A tryptophan on a short stretch of strand stood out in a site otherwise formed mostly by helices. It belonged to the target, a winged helix-turn-helix transcriptional regulator from unclassified Theionarchaea, and the binder was an antibody Fv. Every complex here was modeled and every outcome predicted, with nothing measured.

Target, possibly a single domain of the protein: MTEKEEEECIKILHSKPSWKMLKYLFQNGTARYKDFTLFASTYTLNKRLKEFLKYNLIQHRFVKADTRKEWYELTDKGREIFLLLRKTIAIMEEKEEDEITGKNVISEK

Starting design: VH: EVQLVESGGGLVQPGGSLRLSCAASGFTVEDYYIHWVRQAPGKGLEWVGAIRAIVGEINYADSVKGRFTISADTSKNTAYLQMNSLRAEDTAVYYCARGLPPQSKLAIGYWGQGTLVTVSS VL: DIQMTQSPSSLSASVGDRVTITCRASQVVLLFLAWYQQKPGKAPKLLIYAAFLLQSGVPSRFSGSGSGTDFTLTISSLQPEDFATYYCQQERSYPLTFGQGTKVEIK

A model of the two together, with the target as the first chain:
Amino acid sequence: MTEKEEEECIKILHSKPSWKMLKYLFQNGTARYKDFTLFASTYTLNKRLKEFLKYNLIQHRFVKADTRKEWYELTDKGREIFLLLRKTIAIMEEKEEDEITGKNVISEK
Amino acid sequence: EVQLVESGGGLVQPGGSLRLSCAASGFTVEDYYIHWVRQAPGKGLEWVGAIRAIVGEINYADSVKGRFTISADTSKNTAYLQMNSLRAEDTAVYYCARGLPPQSKLAIGYWGQGTLVTVSS
Amino acid sequence: DIQMTQSPSSLSASVGDRVTITCRASQVVLLFLAWYQQKPGKAPKLLIYAAFLLQSGVPSRFSGSGSGTDFTLTISSLQPEDFATYYCQQERSYPLTFGQGTKVEIK
Repeated sequence: MTEKEEEECIKILHSKPSWKMLKYLFQNGTARYKDFTLFASTYTLNKRLKEFLKYNLIQHRFVKADTRKEWYELTDKGREIFLLLRKTIAIMEEKEEDEITGKNVISEK
Repeated sequence: EVQLVESGGGLVQPGGSLRLSCAASGFTVEDYYIHWVRQAPGKGLEWVGAIRAIVGEINYADSVKGRFTISADTSKNTAYLQMNSLRAEDTAVYYCARGLPPQSKLAIGYWGQGTLVTVSS
Repeated sequence: DIQMTQSPSSLSASVGDRVTITCRASQVVLLFLAWYQQKPGKAPKLLIYAAFLLQSGVPSRFSGSGSGTDFTLTISSLQPEDFATYYCQQERSYPLTFGQGTKVEIK
């Protein structure tokens, strides 16, 4: 993997629109295009959707009986990546038990 | 308020059939995975299967494949477990349950009260 | 299929004790693991999902940790109402599978 490829993935996953879009999908299960429009400009939104599809983080679904009913949803890979991001944030926000001094009863060392 | 209510349990002979119902309220069955989980008397939990009705995705445990069929009727907001070729080892309390996030199999957040199925001569 | 093995099968502890229950998966499940509490005659109750996320309404004395194949449920200070059987379940791949359970008895 080249440094350019690594930087591309980091940029995609850590942008503010990407976080908001992935979080929305995780919490709501599905999204239509318009559900994302509050998170980014049309240009950025379209770019992120293409990138998410390219890396198989989301998939586009529809009901055959009514092609006007369509949505985006996380793939299993997208769900895995979102949870890893959530865990990363939780670790960053986690206070060391010794630094909390008398606030936690789980560990005092 | 999210509720799931199982019904249809009872006594049945080996080789017989039984259909369990899972009536849902407070949410639309099509928006969530509905799971079936069973527990034999004095034993642990065993996942039986799940349905994602919006796309017709259904999955089963190996122990019940070919004998059990999960379905949903969105007009009645109800899921079903059709059990055929029942065996003594199918004796259990059967729970229906809903996934926590919409359209995700992640976490089984809401459970019914269970219905007892006894397979005995 | 992914097999889930809990340890111990049962334990006795006093009110106020720190209790730790472990769960091991036969294959990598990443963070896709849930913990349930079940009291006699009742349906299971979700405690922890995604290995570390506390379900709404669950007391903060419950916590989950681990990733990959080895997971832990911790009760920081055991209370009388925590008498129950605890189950882990992997959520990564079908069939979704439960551990055999850990019975916690209060002395």

Numbering ran sequentially along each chain rather than by an antibody scheme. At the start, heavy CDR-H2 faced target strand residues Arg61, Trp71 and Glu73. CDR-H3 reached from target Phe26 and the Gly29–Thr30 loop across to Asp76 and Arg79, and the light chain covered the target helix from Arg79 to Lys87. Each trial was built on and compared with the best design so far, called the reference.

Trial 1 combined heavy Gln103→Asn with light Phe32→Met and was predicted to bind better. In CDR-H3, glutamine had rested against target Gly29 and Thr30. The shorter asparagine hydrogen-bonded to the backbone of target Gly29 and Leu74, while its own backbone bonded to target Arg79. In CDR-L1, methionine kept the ring's contacts with target Glu80 and Leu83 but not Arg79. The new hydrogen bonds may have helped, though neither mutation was tested alone. Both entered the reference.

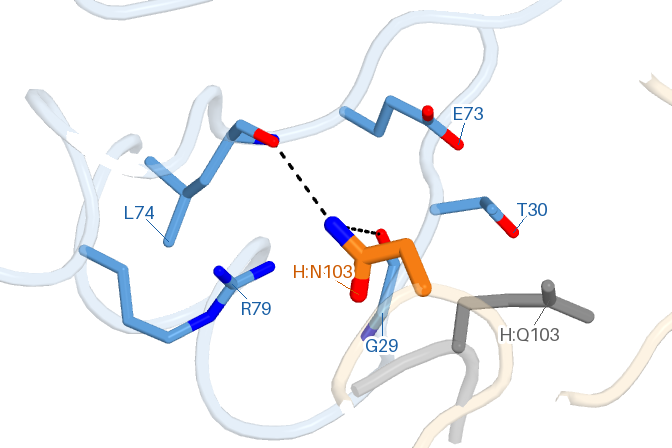
Heavy Gln103→Asn, with the old side chain in gray, the new one in orange, and target Gly29, Thr30, Glu73, Leu74 and Arg79 in blue. The close-ups each come from a single predicted structure, whose polar contacts are dashed; the text follows the consensus of the predictions, so the two can differ.

Trial 2, heavy Arg52→Met with light Met32→Gln, was predicted to bind far worse. The CDR-H2 arginine had formed a salt bridge with target Glu73, despite the like charge of target Arg61 nearby, and light Met32 had lain against target Glu80 and Leu83. Neither replacement held a lasting contact, and the binder shifted. Losing either the charge pair or the nonpolar packing could have contributed.

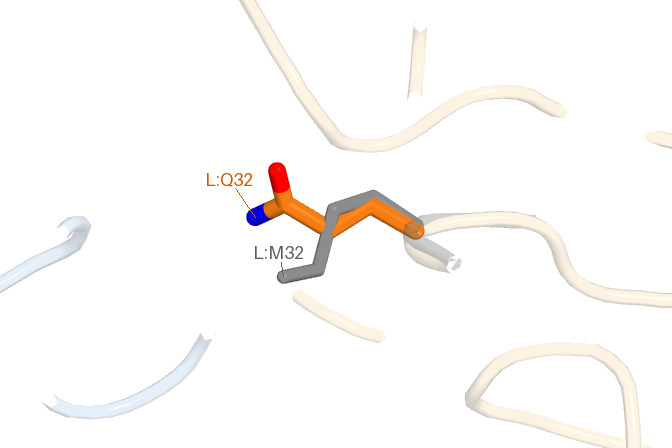
Light Met32→Gln, with the old binder overlaid on the new pose and no target residue near enough to draw.

In trial 3, heavy Ile54→Pro and heavy Pro102→Leu were together predicted to be severely damaging. Ile54 had packed against target Val63 and Trp71, whereas proline only grazed target Phe62. Leu102 kept little of its predecessor's contact with target Gly29, and neighboring heavy Asn103 lost its hydrogen bond there. Adding a proline to one loop and removing one from another may have distorted either.

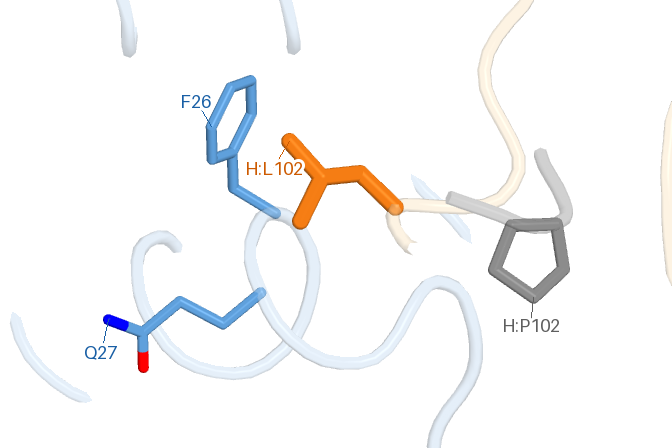
Heavy Pro102→Leu near target Phe26 and Gln27, with the old binder overlaid on the new pose.

Trial 4 paired heavy Pro102→Tyr with heavy Lys105→Asn, and predicted binding was worse. Tyrosine leaned on target Phe26 instead of Gly29, and the neutral asparagine gave up lysine's salt bridge to target Asp76. As the binder moved, heavy Asn103 parted from target Gly29 and heavy Leu106 from target Phe26. The new ring contact apparently did not offset these losses across CDR-H3.

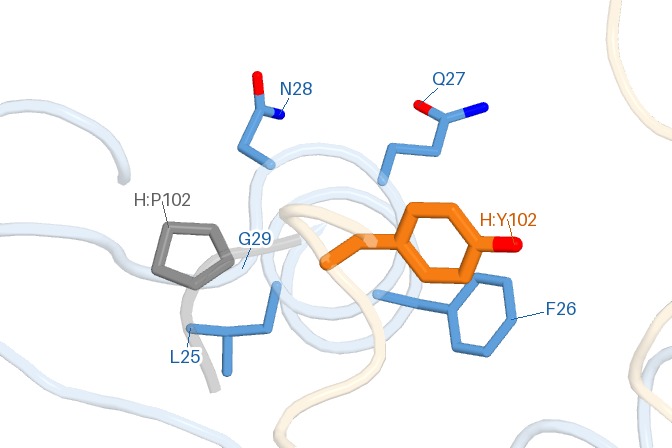
Heavy Pro102→Tyr beside target Leu25 through Gly29, with the old binder superimposed on the new pose.

Trial 5 introduced heavy Arg52→Lys and light Leu53→Pro and was predicted to bind much worse. In the reference, the arginine paired with target Glu73 and the CDR-L2 leucine touched target Phe26 and Arg86. The variant could not be placed reliably, so its contacts offered no explanation. Lysine's shorter reach and proline's restricted backbone were both possible causes.

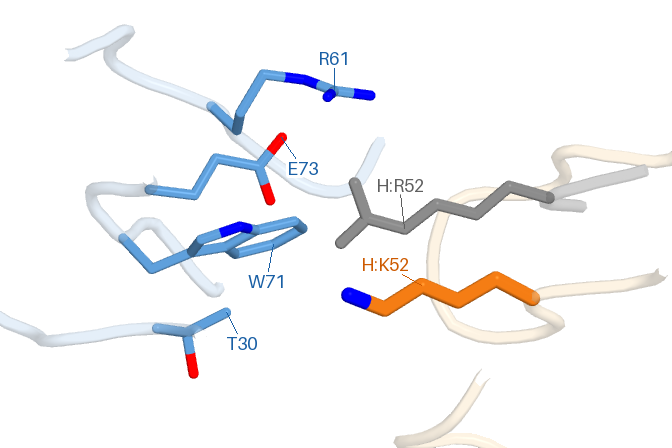
Heavy Arg52→Lys with target Thr30, Arg61, Trp71 and Glu73.

Trial 6, heavy Arg52→Ser alone, was predicted to be damaging. The small, neutral serine lost the salt bridge to target Glu73 and found no other partner. The binder shifted, separating heavy Val55 from target Arg61 and breaking the bond from heavy Asn103 to target Gly29. This suggested that the arginine's pairing outweighed any repulsion from target Arg61.

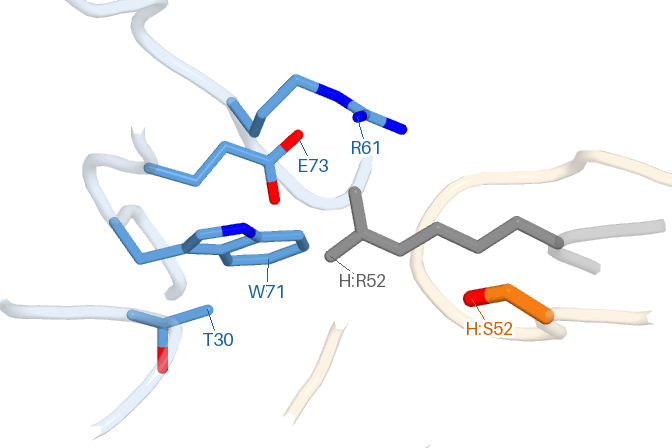
Heavy Arg52→Ser among target Thr30, Arg61, Trp71 and Glu73.

With light Leu53→Gly, trial 7 was predicted to bind far worse. Glycine had no side chain to replace leucine's packing against target Phe26 and Arg86. In the altered pose, heavy Leu106 left target Phe26 and light Met32 left target Leu83. New polar contacts, including a salt bridge from heavy Glu57 to target Arg61, did not compensate. The leucine probably helped seat both chains, although extra loop flexibility could also have mattered.

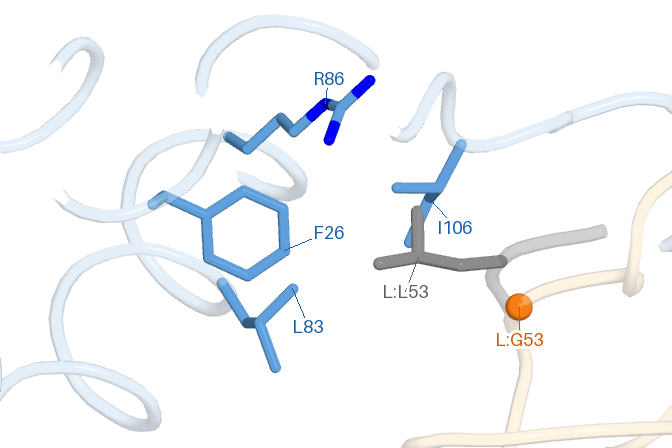
Light Leu53→Gly with target Phe26, Leu83, Arg86 and Ile106.

Trial 8 combined heavy Val55→Leu and heavy Asn103→Lys, a pair predicted to be highly damaging. Valine had sat against target Arg61 and Trp71, and asparagine had bonded to the target backbone. No trustworthy arrangement emerged for the variant. A long, positive lysine may have fitted poorly near target Arg79, but its effect could not be separated from that of the bulkier leucine.

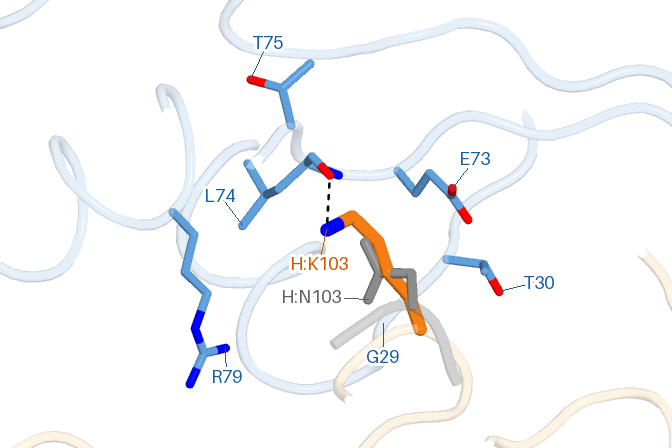
Heavy Asn103→Lys with target Gly29, Thr30, Glu73, Leu74, Thr75 and Arg79.

In trial 9, heavy Lys105→Arg with light Phe52→Ser was predicted to bind worse. Arginine preserved the salt bridge to target Asp76. The CDR-L2 phenylalanine had covered target Arg86 and Lys87, whereas serine merely brushed target Glu97 and Ile100. The pose changed, and light Leu31 lost target Leu84. Since arginine and lysine offer long aliphatic stems for a ring to lie against, losing the ring was a plausible but unisolated cause.

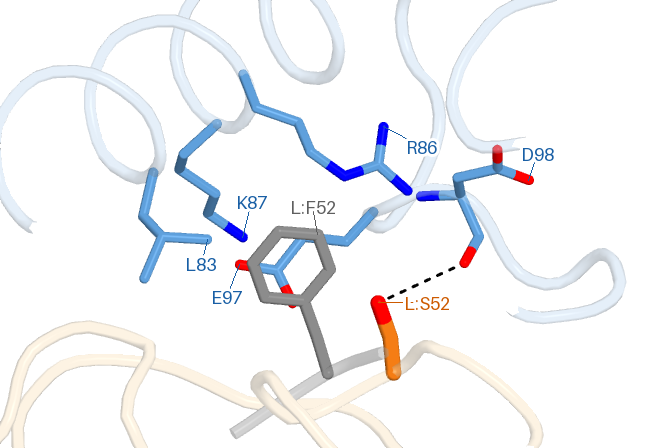
Light Phe52→Ser with target Leu83, Arg86, Lys87, Glu97 and Asp98.

Trial 10 made heavy Pro102→Phe and light Phe52→Ile, and predicted binding was far worse. The proline had contacted target Gly29, and the light-chain ring target Arg86 and Lys87. The new model was too uncertain to show what replaced them. Both positions stayed nonpolar, which hinted that shape mattered at one or both.

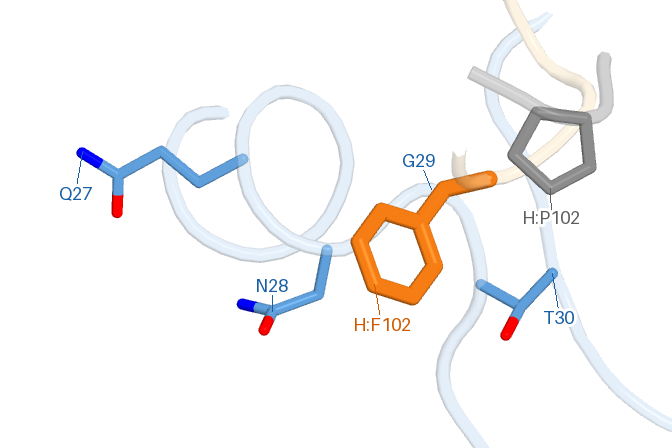
Heavy Pro102→Phe beside target Gln27, Asn28, Gly29 and Thr30.

Trial 11, heavy Ser104→Asn with light Leu96→Trp, was predicted to be advantageous. Serine had scarcely reached target Arg79, but the longer asparagine hydrogen-bonded both to it and to the backbone of target Phe26. Heavy Asn103 gave up its bonds to target Leu74 and Arg79 and gained contact with Thr30, while heavy Lys105 no longer sat close to target Arg79. Light position 96, in CDR-L3, had no consistent target contact before or after. The bridging amide was the more visible explanation, but an indirect effect of tryptophan remained possible. Both mutations were carried forward.

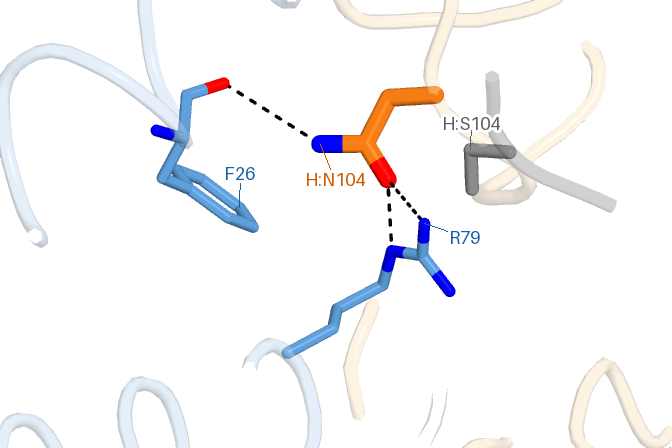
Heavy Ser104→Asn with target Phe26 and Arg79.

Heavy Ile54→Leu, in trial 12, was predicted to be tolerated, with binding about unchanged. Leucine kept the contact with target Trp71 but not Val63, and heavy Leu106 picked up target Leu83. Either isomer seemed able to cover the tryptophan. The reference kept isoleucine.

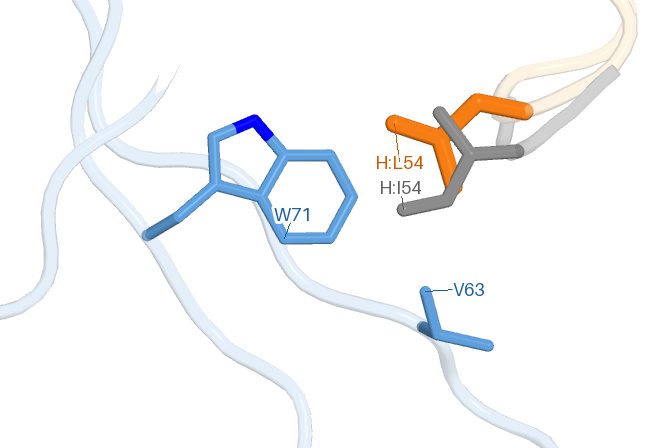
Heavy Ile54→Leu with target Val63 and Trp71.

Trial 13 joined light Phe52→Arg to light Arg92→His and was predicted to bind much worse. The ring's packing against target Arg86 and Lys87 dwindled to a faint touch on Lys87, perhaps because the new arginine faced like charges. In CDR-L3, the shorter, mostly neutral histidine lost the salt bridge from Arg92 to target Glu80. Either loss could have dominated.

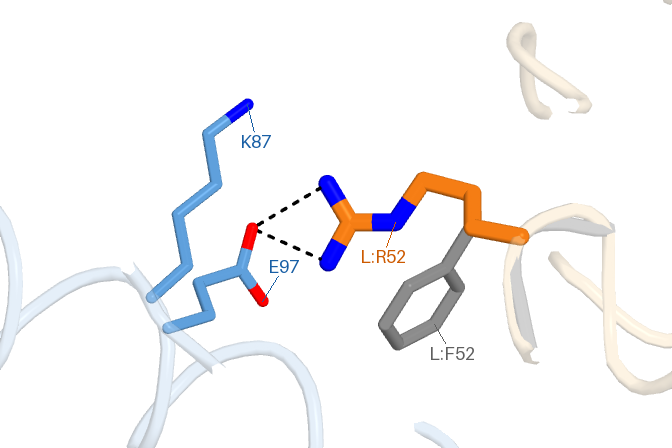
Light Phe52→Arg near target Lys87 and Glu97, with the old binder overlaid on the new pose.

In trial 14, light Tyr49→Trp was predicted to be damaging. This framework tyrosine had only skimmed target Phe26, and the larger tryptophan packed against it. Heavy Lys105 also came close to the like charge of target Arg79 again. That repulsion may have contributed, but the contacts did not clearly account for the result.

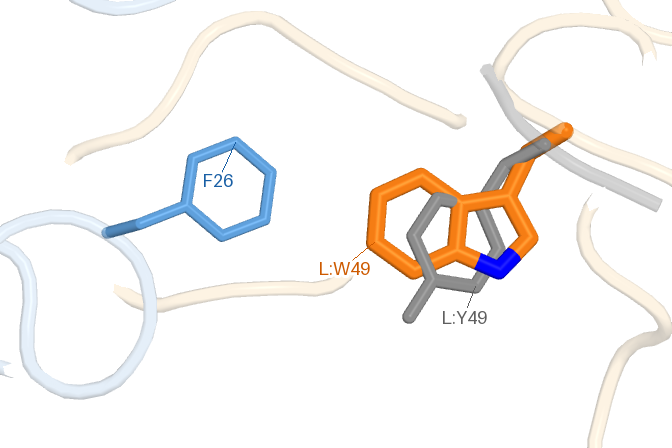
Light Tyr49→Trp beside target Phe26.

Trial 15, heavy Pro101→Leu, was predicted to bind better. Proline had made only glancing contact with target Phe26 and Gln27, whereas leucine settled against the Phe26 ring as the pose shifted. Its longer nonpolar side chain probably covered the ring more fully, and a freer CDR-H3 backbone may have helped. The mutation was kept.

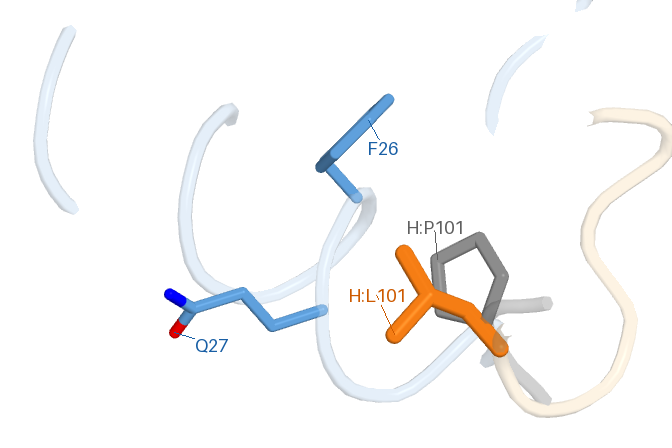
Heavy Pro101→Leu with target Phe26 and Gln27.

This reference was the best design overall, carrying heavy Pro101→Leu, Gln103→Asn and Ser104→Asn with light Phe32→Met and Leu96→Trp. Its interface was modeled with confidence, and it was predicted to bind far better than the start.

Final design: VH: EVQLVESGGGLVQPGGSLRLSCAASGFTVEDYYIHWVRQAPGKGLEWVGAIRAIVGEINYADSVKGRFTISADTSKNTAYLQMNSLRAEDTAVYYCARGLLPNNKLAIGYWGQGTLVTVSS VL: DIQMTQSPSSLSASVGDRVTITCRASQVVLLMLAWYQQKPGKAPKLLIYAAFLLQSGVPSRFSGSGSGTDFTLTISSLQPEDFATYYCQQERSYPWTFGQGTKVEIK

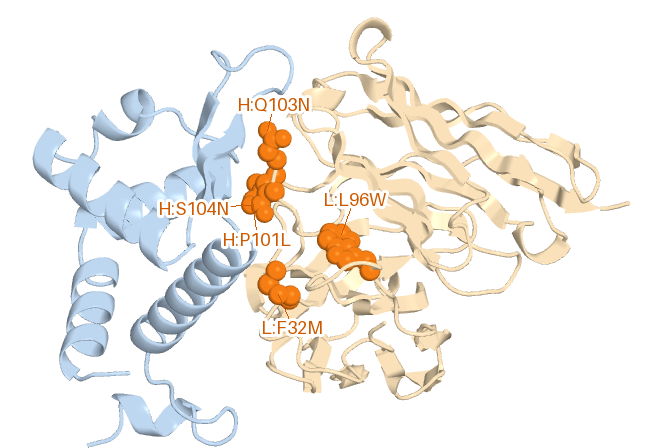
The whole final complex, with the target in pale blue, the binder in pale orange and side chains that differ from the start as orange spheres.

Around target Phe26, the predictions favored nonpolar cover for the ring from heavy Leu101 and Leu106, together with short amides: heavy Asn103 against the target's Gly29–Thr30 loop, and heavy Asn104 linking the target's Phe26 backbone to Arg79. Of the retained mutations, only heavy Pro101→Leu was isolated. Over target Trp71, they favored aliphatic residues, with isoleucine or leucine at heavy 54 beside heavy Val55. Along the target helix bearing Leu83, Arg86 and Lys87, the preferred surface was hydrophobic, made of light Leu31, Met32, Phe52 and Leu53. Three positive residues met the target's acids: heavy Arg52 with Glu73, heavy Lys105 with Asp76, and light Arg92 with Glu80.

The clearest changes to avoid, each predicted to be damaging alone, were shrinking heavy Arg52 to serine, stripping the side chain from light Leu53, and enlarging light Tyr49 to tryptophan. Every design that replaced heavy Pro102 or light Phe52 also fared worse, though always with a second mutation, so the predictions favored keeping that proline and that ring on less direct evidence.